# A nanobody against an Rrf2 family regulator

A tryptophan on one helix marks the binding site on this Rrf2 family transcriptional regulator from *Phototrophicus methaneseepsis*. Its indole ring offers both a broad packing surface and a hydrogen-bond donor. All structures and binding outcomes described here came from computation, with no experimental measurement.

Target, possibly one domain of the protein: MSPFAELLISQIVEIQHRTGRPARSSTLSNHLNMAPRTIRWHLHNLENAGLLARPAGPKSGYAIARVH

Starting nanobody (VHH): QVQLQESGGGSVQAGGSLRLSCVASGSDVSRLIMDWYRQAPGKQRELVAGINPSGSTMYGDFVKGRFTISRDNAKNTVYLQMDSLKPEDTAVYYCAALEILSGGRAATYWGHGTQVTVSS

Backbone model:
């Protein structure tokens, strides 16, 4: 488990640093060679937990959420 | 610290059933993202099922309705009911928990695994 969630967060940070844009789920699935269901499960739970956000709304890419 | 202990593995003939249990300590399972993963020899660990604090569930594509994840908060336990087992389900099954920590951090915990063997 840890490798999947930590790897996802790491890739989101890298994509945002490299492109200046939130990371799309399709990009993450391709880069990590992970099943789309596994990617969506982790992204959904991390977003619900407040660690990730979709700054451009639904169907947009994910970015690290601001922590208070 | 969250600690996880799996049980319920064993040998069964194809078409049979098993129920795996994952007992947690150190935190309430109702507040954790709880997953089952499996790993067969020579293969990568793959998600079998997950349940989150809201009660939403997810299953790997290969499950095809044969497995059911559930949670018993009173026993601090997550179950994986495995029906219609096939030889390709043979693997070590791992319980995993994701705990959300303050400061925007997360911690992952793994059980030691329980062997499931399905013979034809």
């Amino acid at each position: 488990m840890s490798p999947f969630a930590e790897l996802l967060i790491s890739q989101i940070v890298e994509i945002q640093h490299r492109t200046g844009r939130p990371a799309r789920s399709s990009t993450l699935s391709n880069h990590l060679n992970m099943a789309p269901r596994t990617i969506r499960w982790h992204l959904h739970n991390l977003e619900n937990a407040g660690l990730l956000a979709r700054p451009a709304g639904p169907k947009s890419g994910y970015a690290i959420a601001r922590v208070h | 610290q969250v600690q996880l202990q799996e049980s319920g593995g064993g040998s069964v003939q194809a078409g049979g059933s098993l129920r795996l249990s994952c007992v947690a300590s150190g935190s309430d399972v109702s507040r954790l993202i709880m997953d089952w993963y499996r790993q067969a020899p020579g293969k990568q660990r793959e998600l079998v099922a997950g349940i989150n604090p809201s009660g939403s569930t997810m299953y790997g594509d290969f499950v095809k309705g044969r497995f059911t994840i559930s949670r018993d908060n009173a026993k601090n336990t997550v179950y994986l009911q495995m029906d219609s087992l096939k030889p390709e389900d043979t693997a070590v099954y791992y319980c995993a928990a994701l705990e959300i920590l303050s400061g925007g951090r997360a911690a992952t915990y793994w059980g030691h695994g329980t062997q499931v063997t399905v013979s034809s």

Residues are numbered sequentially along each chain, without an antibody numbering scheme. Each candidate was made from, and compared with, the best design so far, called the working design.

## The tryptophan helix and the flanking CDR3 contacts

The first candidate combined I33Y and N52F, and predicted affinity fell sharply. Binder Ile33 in CDR1 had packed against target Trp41 and Asn45, while binder Asn52 in CDR2 touched that tryptophan and hydrogen-bonded to that asparagine. The candidate could not be placed reliably. Two aromatic rings may have crowded the helix, and phenylalanine cannot supply the hydrogen bond.

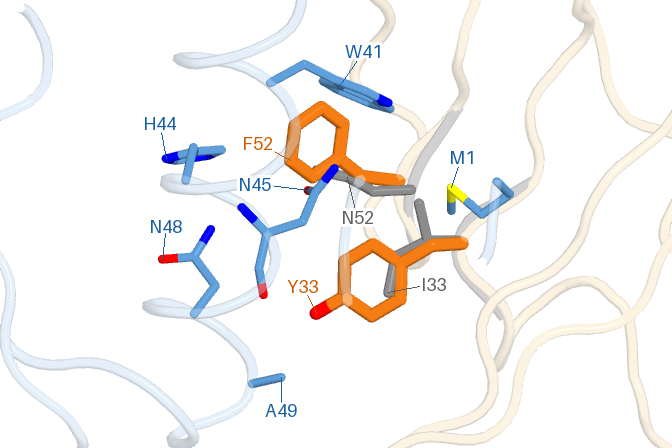
I33Y and N52F laid onto the earlier pose near target Trp41 and Asn45, with old side chains gray, new ones orange and target residues blue. Here and below, any dashes link polar atoms that lie close in one sampled model; some don't hold up in repeat predictions, and the text doesn't count them.

I100M, in CDR3, was predicted to be highly damaging. Binder Ile100 had rested against target Ala49 and Leu51, but the methionine version found no convincing binding mode. A longer, more flexible chain may suit this hydrophobic patch less well than a branched one.

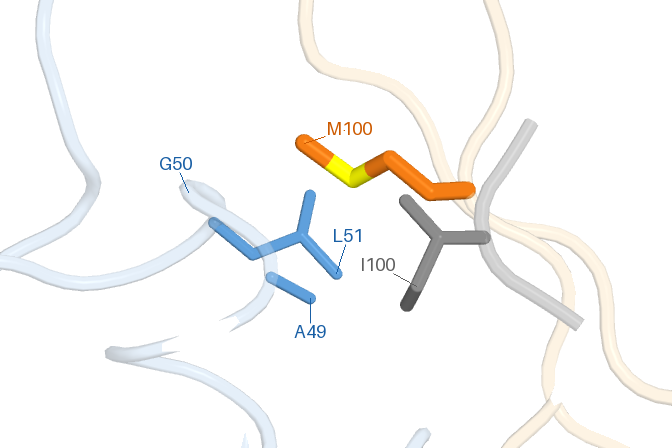
I100M beside target Ala49, Gly50 and Leu51.

With D35I and G103Y, the modelled interface deteriorated severely. Binder Asp35 in CDR1 had accepted a hydrogen bond from target Trp41, which isoleucine cannot do, whereas Gly103 in CDR3 had no stable contact. The candidate's position was uncertain, and either the lost bond or a stiffer loop could have been responsible.

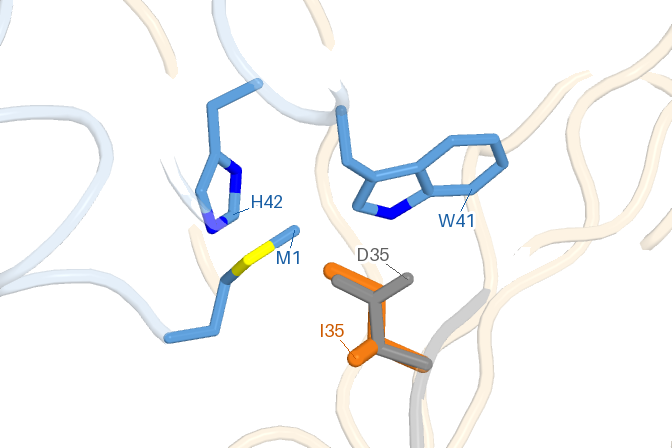
D35I laid onto the earlier pose near target Trp41 and His42.

D35S with T108P was expected to reduce affinity greatly. No dependable pose emerged. Serine may be too short to replace binder Asp35 opposite target Trp41. Proline constrains the backbone and may have disturbed CDR3 where Thr108 had packed on target Met1 and Ser2.

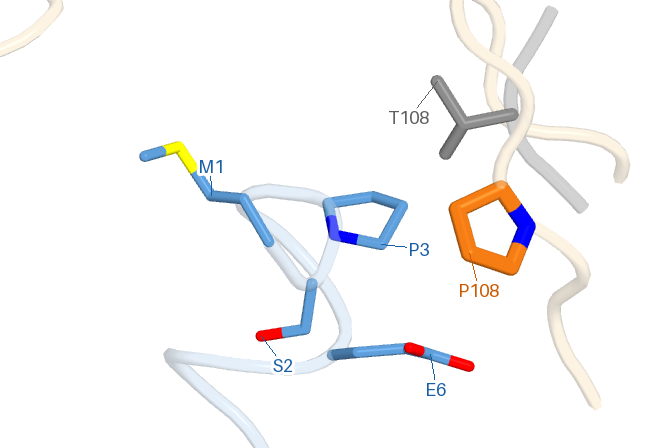
T108P near target Met1, Ser2, Pro3 and Glu6.

Predicted affinity dropped steeply for N52T, Y59F and L98I together. Threonine may not reach target Asn45 as binder Asn52 had. Binder Tyr59 in CDR2 and Leu98 in CDR3 had only grazed target Arg37 and Leu46, respectively. Without a trustworthy pose, the cause remained open.

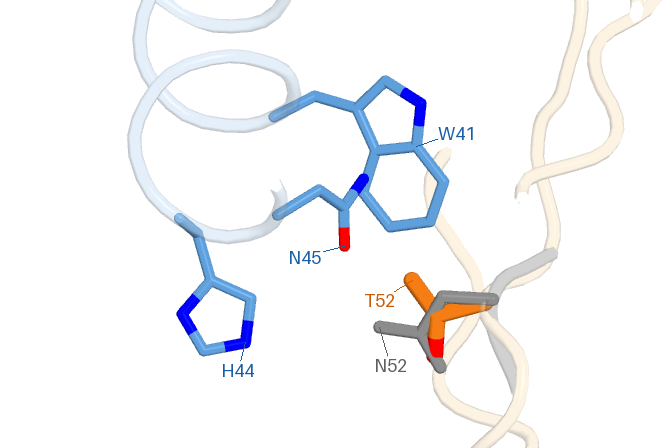
N52T laid onto the earlier pose near target Trp41, His44 and Asn45.

## CDR3 and the target's N-terminal helix

The pairing of G104Y and T108S was predicted to be damaging. In CDR3, Gly104 had lain at the edge of target Leu51, and Thr108 against target Met1 and Ser2. The candidate did not dock convincingly, so its contacts offered no explanation, and the starting sequence remained the working design.

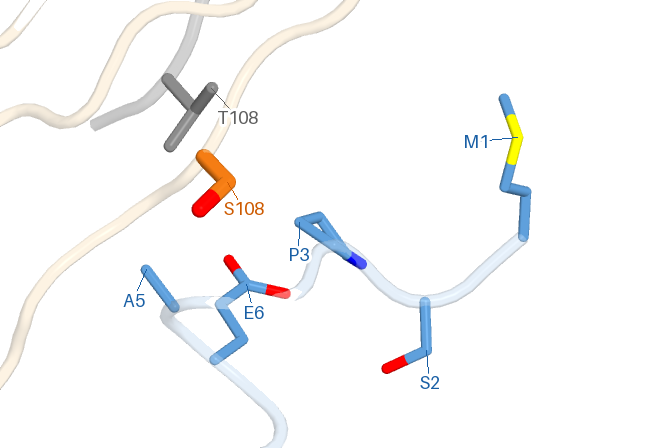
T108S near target Met1, Ser2, Pro3, Ala5 and Glu6.

S56R, A106V and T108S together were expected to enhance affinity, and all were carried forward. Binder Ala106 had merely brushed target Leu51, whereas valine packed against target Glu6 and Ile9. Binder Ser108 exchanged the threonine's contacts for packing on target Pro3 and a hydrogen bond to Glu6. Arg56 in CDR2 stayed peripheral, near target Trp41 and His44. A closer fit to the N-terminal helix plausibly explained the gain, although no change was isolated.

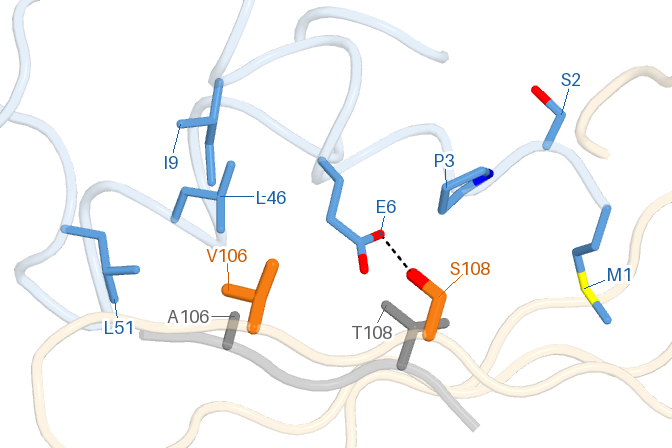
T108S and A106V near target Pro3, Glu6, Ile9 and Leu51.

R105K was predicted to be tolerated, with essentially no difference in outcome, and was not retained. Binder Arg105 had only skimmed target Leu51, and lysine kept the charge without making a stable contact. Added packing of binder Ser108 and Trp110 on target Ser2 brought no evident benefit.

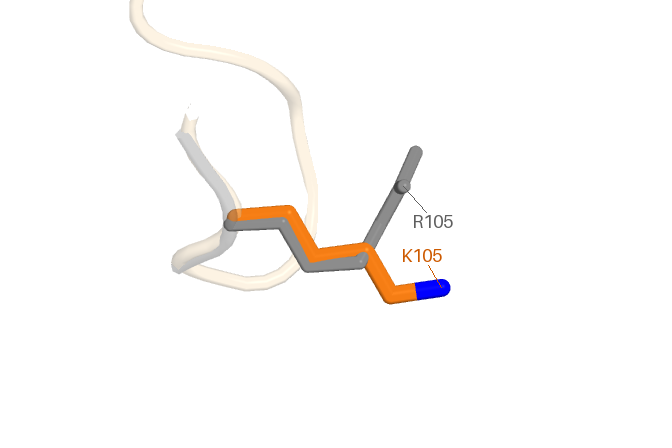
R105K, with no target residue close enough to be drawn.

The modelled interface deteriorated with L98D and S108Y. Binder Leu98 had by then packed on target Ala5, but aspartate made only marginal contact with Ala5 and His42, placing a charge beside a nonpolar surface. Binder Tyr108 lay against target Pro3 and Glu6 without the serine's hydrogen bond, and binder Val106 lost its packing on Glu6 and Ile9.

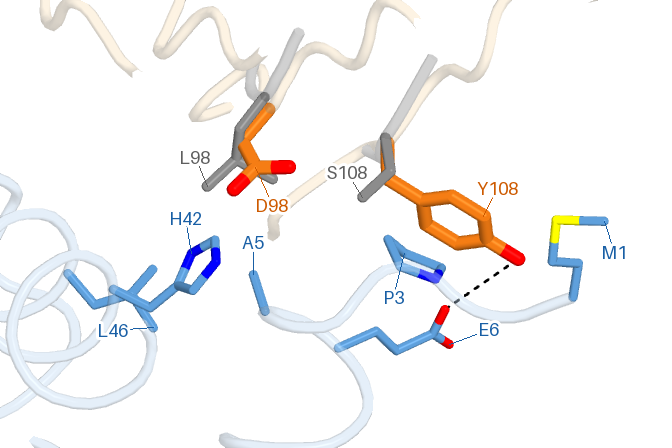
S108Y and L98D near target Pro3, Ala5, Glu6 and His42.

Predicted affinity rose with L98V alone, which entered the working design. Valine preserved the contact with target Ala5, while binder Val106 gained packing on Ala5 and gave up target Ile9. The shorter hydrophobic side chain may have let CDR3 settle more comfortably against the helix.

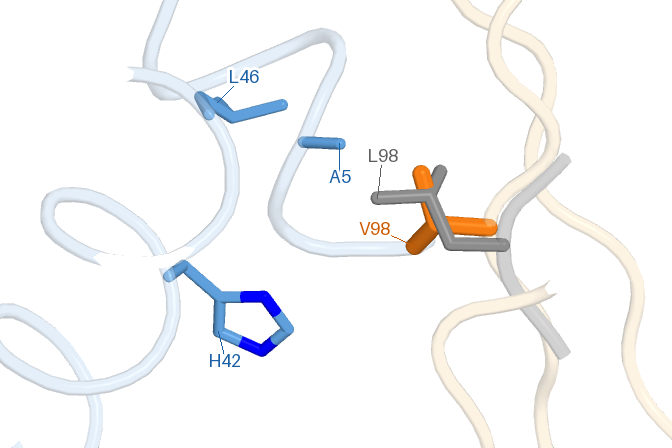
L98V near target Ala5, His42 and Leu46.

## The interface rim and the target's C-terminal loop

A candidate carrying R56S and L101Y was predicted to be strongly damaging. Reverting binder position 56 removed a glancing contact with target His44, and neither leucine nor tyrosine at CDR3 position 101 engaged the target steadily. Elsewhere, binder Ser108 lost its hydrogen bond to target Glu6, and binder Val106 shifted from target Ala5 to Ile9. The harm may therefore have been indirect.

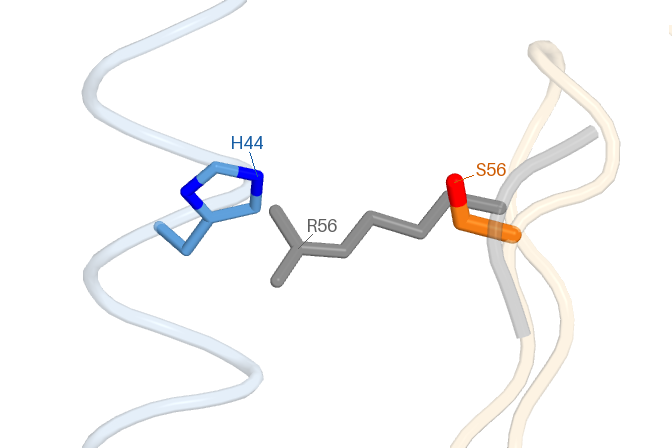
R56S beside target His44.

I100V with G104R improved the modelled interface, and both changes were kept. Binder Val100 still packed on target Leu51 but no longer on Ala49. Where glycine had offered almost nothing, binder Arg104 hydrogen-bonded to the backbone of target Gly50 and Arg66 and packed on Val67. Binder Val106 also regained target Ile9. Arginine's reach and hydrogen-bond donors suit exposed loop carbonyls, making it the likelier contributor, though it was not tested alone.

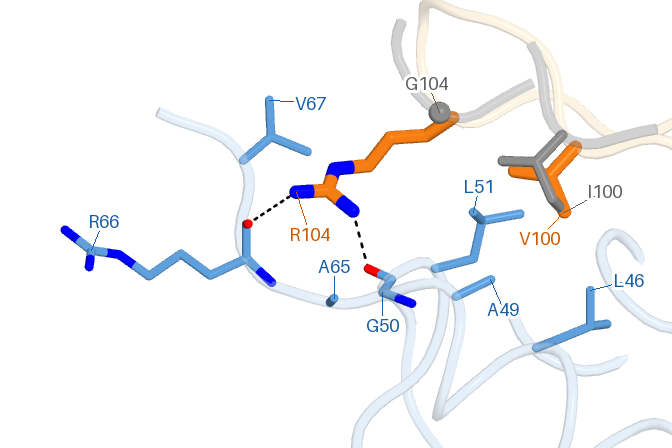
G104R and I100V near target Gly50, Leu51, Arg66 and Val67.

## The faces of the two helices

G50I, in the binder's CDR2, was expected to reduce affinity drastically. The glycine had sat just within reach of target Trp41, and the isoleucine candidate had no reliable placement. The absence of a side chain probably left room for the indole ring.

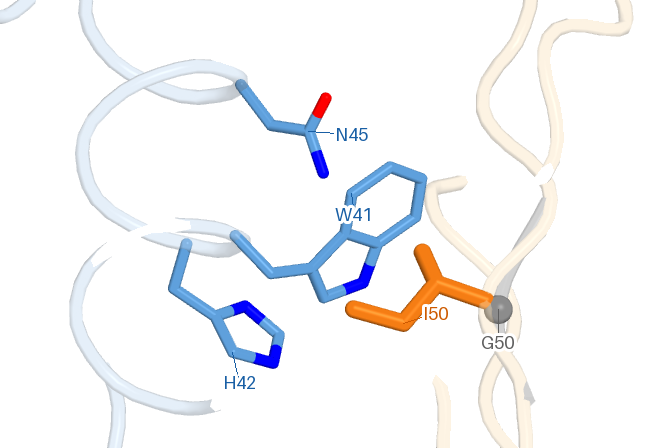
G50I laid onto the earlier pose near target Trp41, His42 and Asn45.

Combining R56K, R105S and S108T made predicted affinity fall substantially. Binder positions 56 and 105 remained peripheral. Binder Thr108 kept the serine's contacts with target Pro3 and Glu6 but lost a hydrogen bond to the Ala5 backbone, and binder Trp110 lost its bond to the target Ser2 backbone. New packing by framework Tyr37 and Asp61, on target Phe4 and Arg37 respectively, did not compensate. The extra methyl group may have fitted poorly, but its effect was not separable from the other changes.

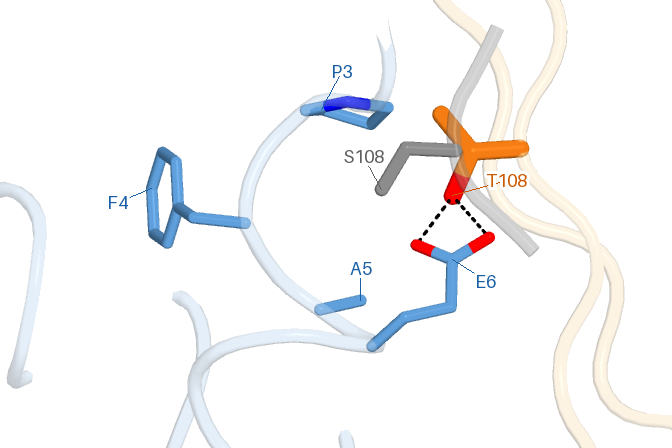
S108T near target Pro3, Phe4, Ala5 and Glu6.

The modelled interface deteriorated markedly under D35E, I51T and A107G. Binder Asp35 had been hydrogen-bonding to both target Trp41 and His42, whereas the longer glutamate retained only Trp41. Binder positions 51 and 107 made little contact before or after. Binder Ser108 and Trp110 also lost backbone-mediated bonds near the target's N-terminus, perhaps because glycine loosened CDR3. Binder Arg56 gained a bond to target His44 and Tyr37 gained packing on target Phe4, without offsetting these losses.

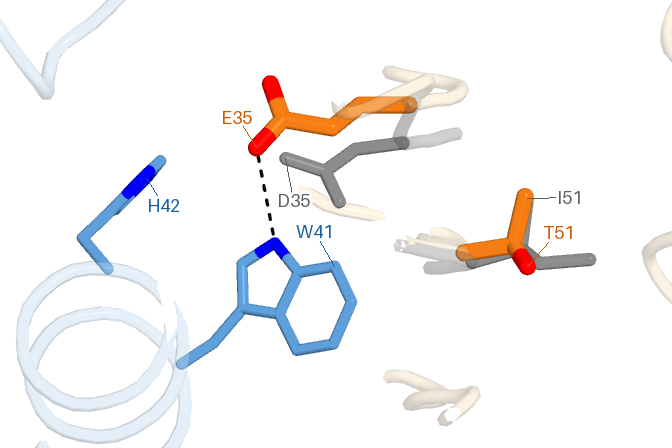
D35E and I51T near target Trp41 and His42.

R56H with V106I was expected to reduce affinity. Histidine, like arginine, only skirted target Trp41. Binder Val106 had spanned target Ala5, Glu6, Ile9 and Leu51, but isoleucine packed only on Ala5 and Glu6. Binder Ser108 lost bonds to target Ala5 and Glu6, and binder Asp35 lost target His42, suggesting that the added bulk displaced the nanobody.

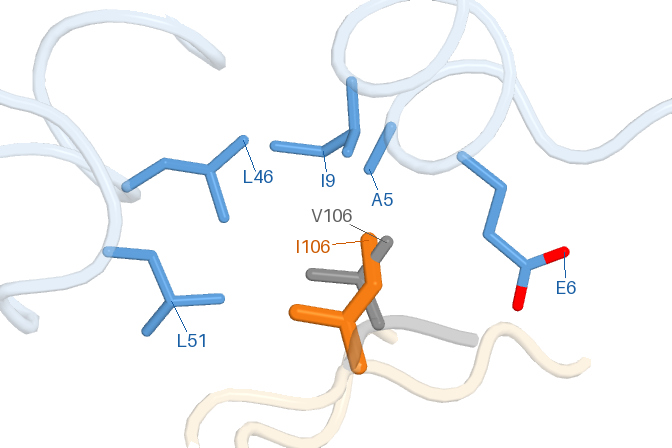
V106I near target Ala5, Glu6, Ile9 and Leu51.

M58G, in CDR2, was predicted to be damaging. Methionine had packed across target Arg37 and Trp41, a surface that glycine could not cover. Binder Asn52 also lost its packing on Trp41, and hydrogen bonds to target His42 and Ala5 disappeared, despite added framework packing on target Phe4 and Arg37. The methionine probably helped seat the wider interface.

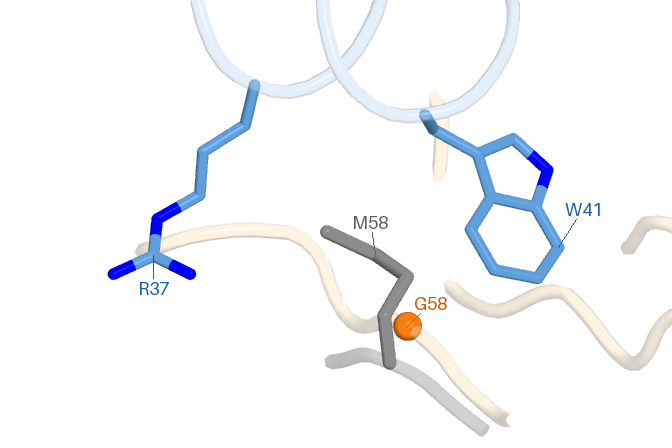
M58G beside target Arg37 and Trp41.

With I33L, predicted affinity fell. Both side chains packed on target Trp41 and Asn45, so the contacts did not explain the result. The different branching may have mattered.

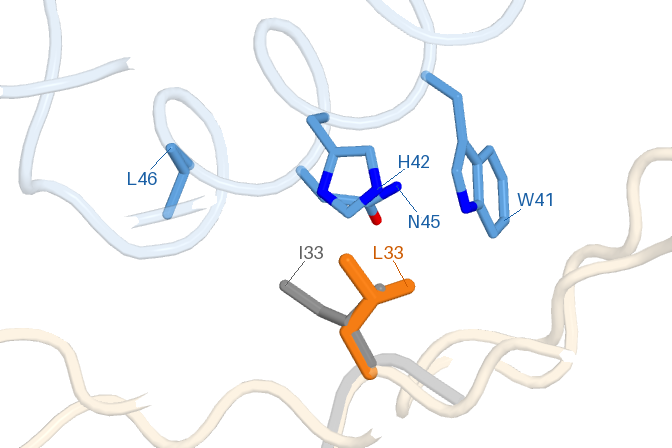
I33L near target Trp41, His42, Asn45 and Leu46.

## The complete interface

The best design overall carried S56R, L98V, I100V, G104R, A106V and T108S. Its predicted affinity was far above that of the starting nanobody, although confidence in the modelled interface was only moderate.

Final nanobody: QVQLQESGGGSVQAGGSLRLSCVASGSDVSRLIMDWYRQAPGKQRELVAGINPSGRTMYGDFVKGRFTISRDNAKNTVYLQMDSLKPEDTAVYYCAAVEVLSGRRVASYWGHGTQVTVSS

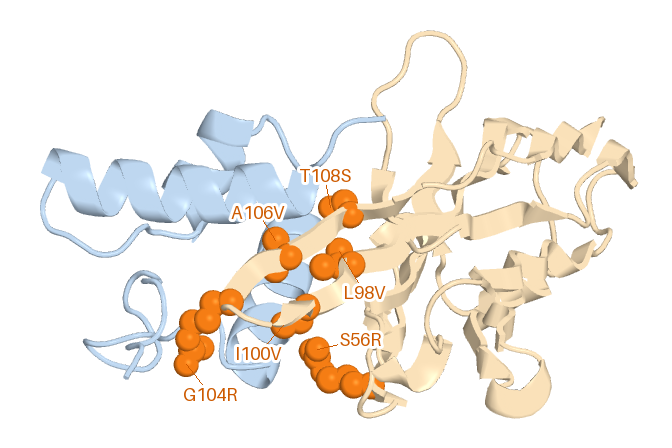
The final complex, with the target pale blue, the binder pale orange and side chains that differ from the start as orange spheres.

Around target Trp41, the predictions favored preserving binder Ile33 and Met58 for packing, Gly50 for clearance, and the short polar Asp35 and Asn52 for hydrogen bonds to target Trp41, His42 and Asn45. The framework supported this face, with binder Tyr37 bonded to target His42, Leu47 against target Thr38 and Trp41, and Asp61 in a salt bridge with target Arg37.

In CDR3, the predictions favored compact, branched hydrophobic residues: Val98 against target Phe4 and Ala5, Val100 against target Leu51, and Val106 between the target's N-terminal helix and Leu51. They also favored a small hydroxyl side chain at binder position 108 for target Ala5 and Glu6, and a long hydrogen-bond donor at 104 for the backbone of target Gly50 and Arg66. Among the valines, only Val98 was tested alone.

Changes predicted to be worth avoiding were added bulk at binder position 50, methionine at 100, leucine at 33 and removal of the side chain at 58. With less certainty, because other changes accompanied them, the predictions also disfavored replacing binder Asp35 or Asn52, a charge at 98, and larger side chains at 106 or 108.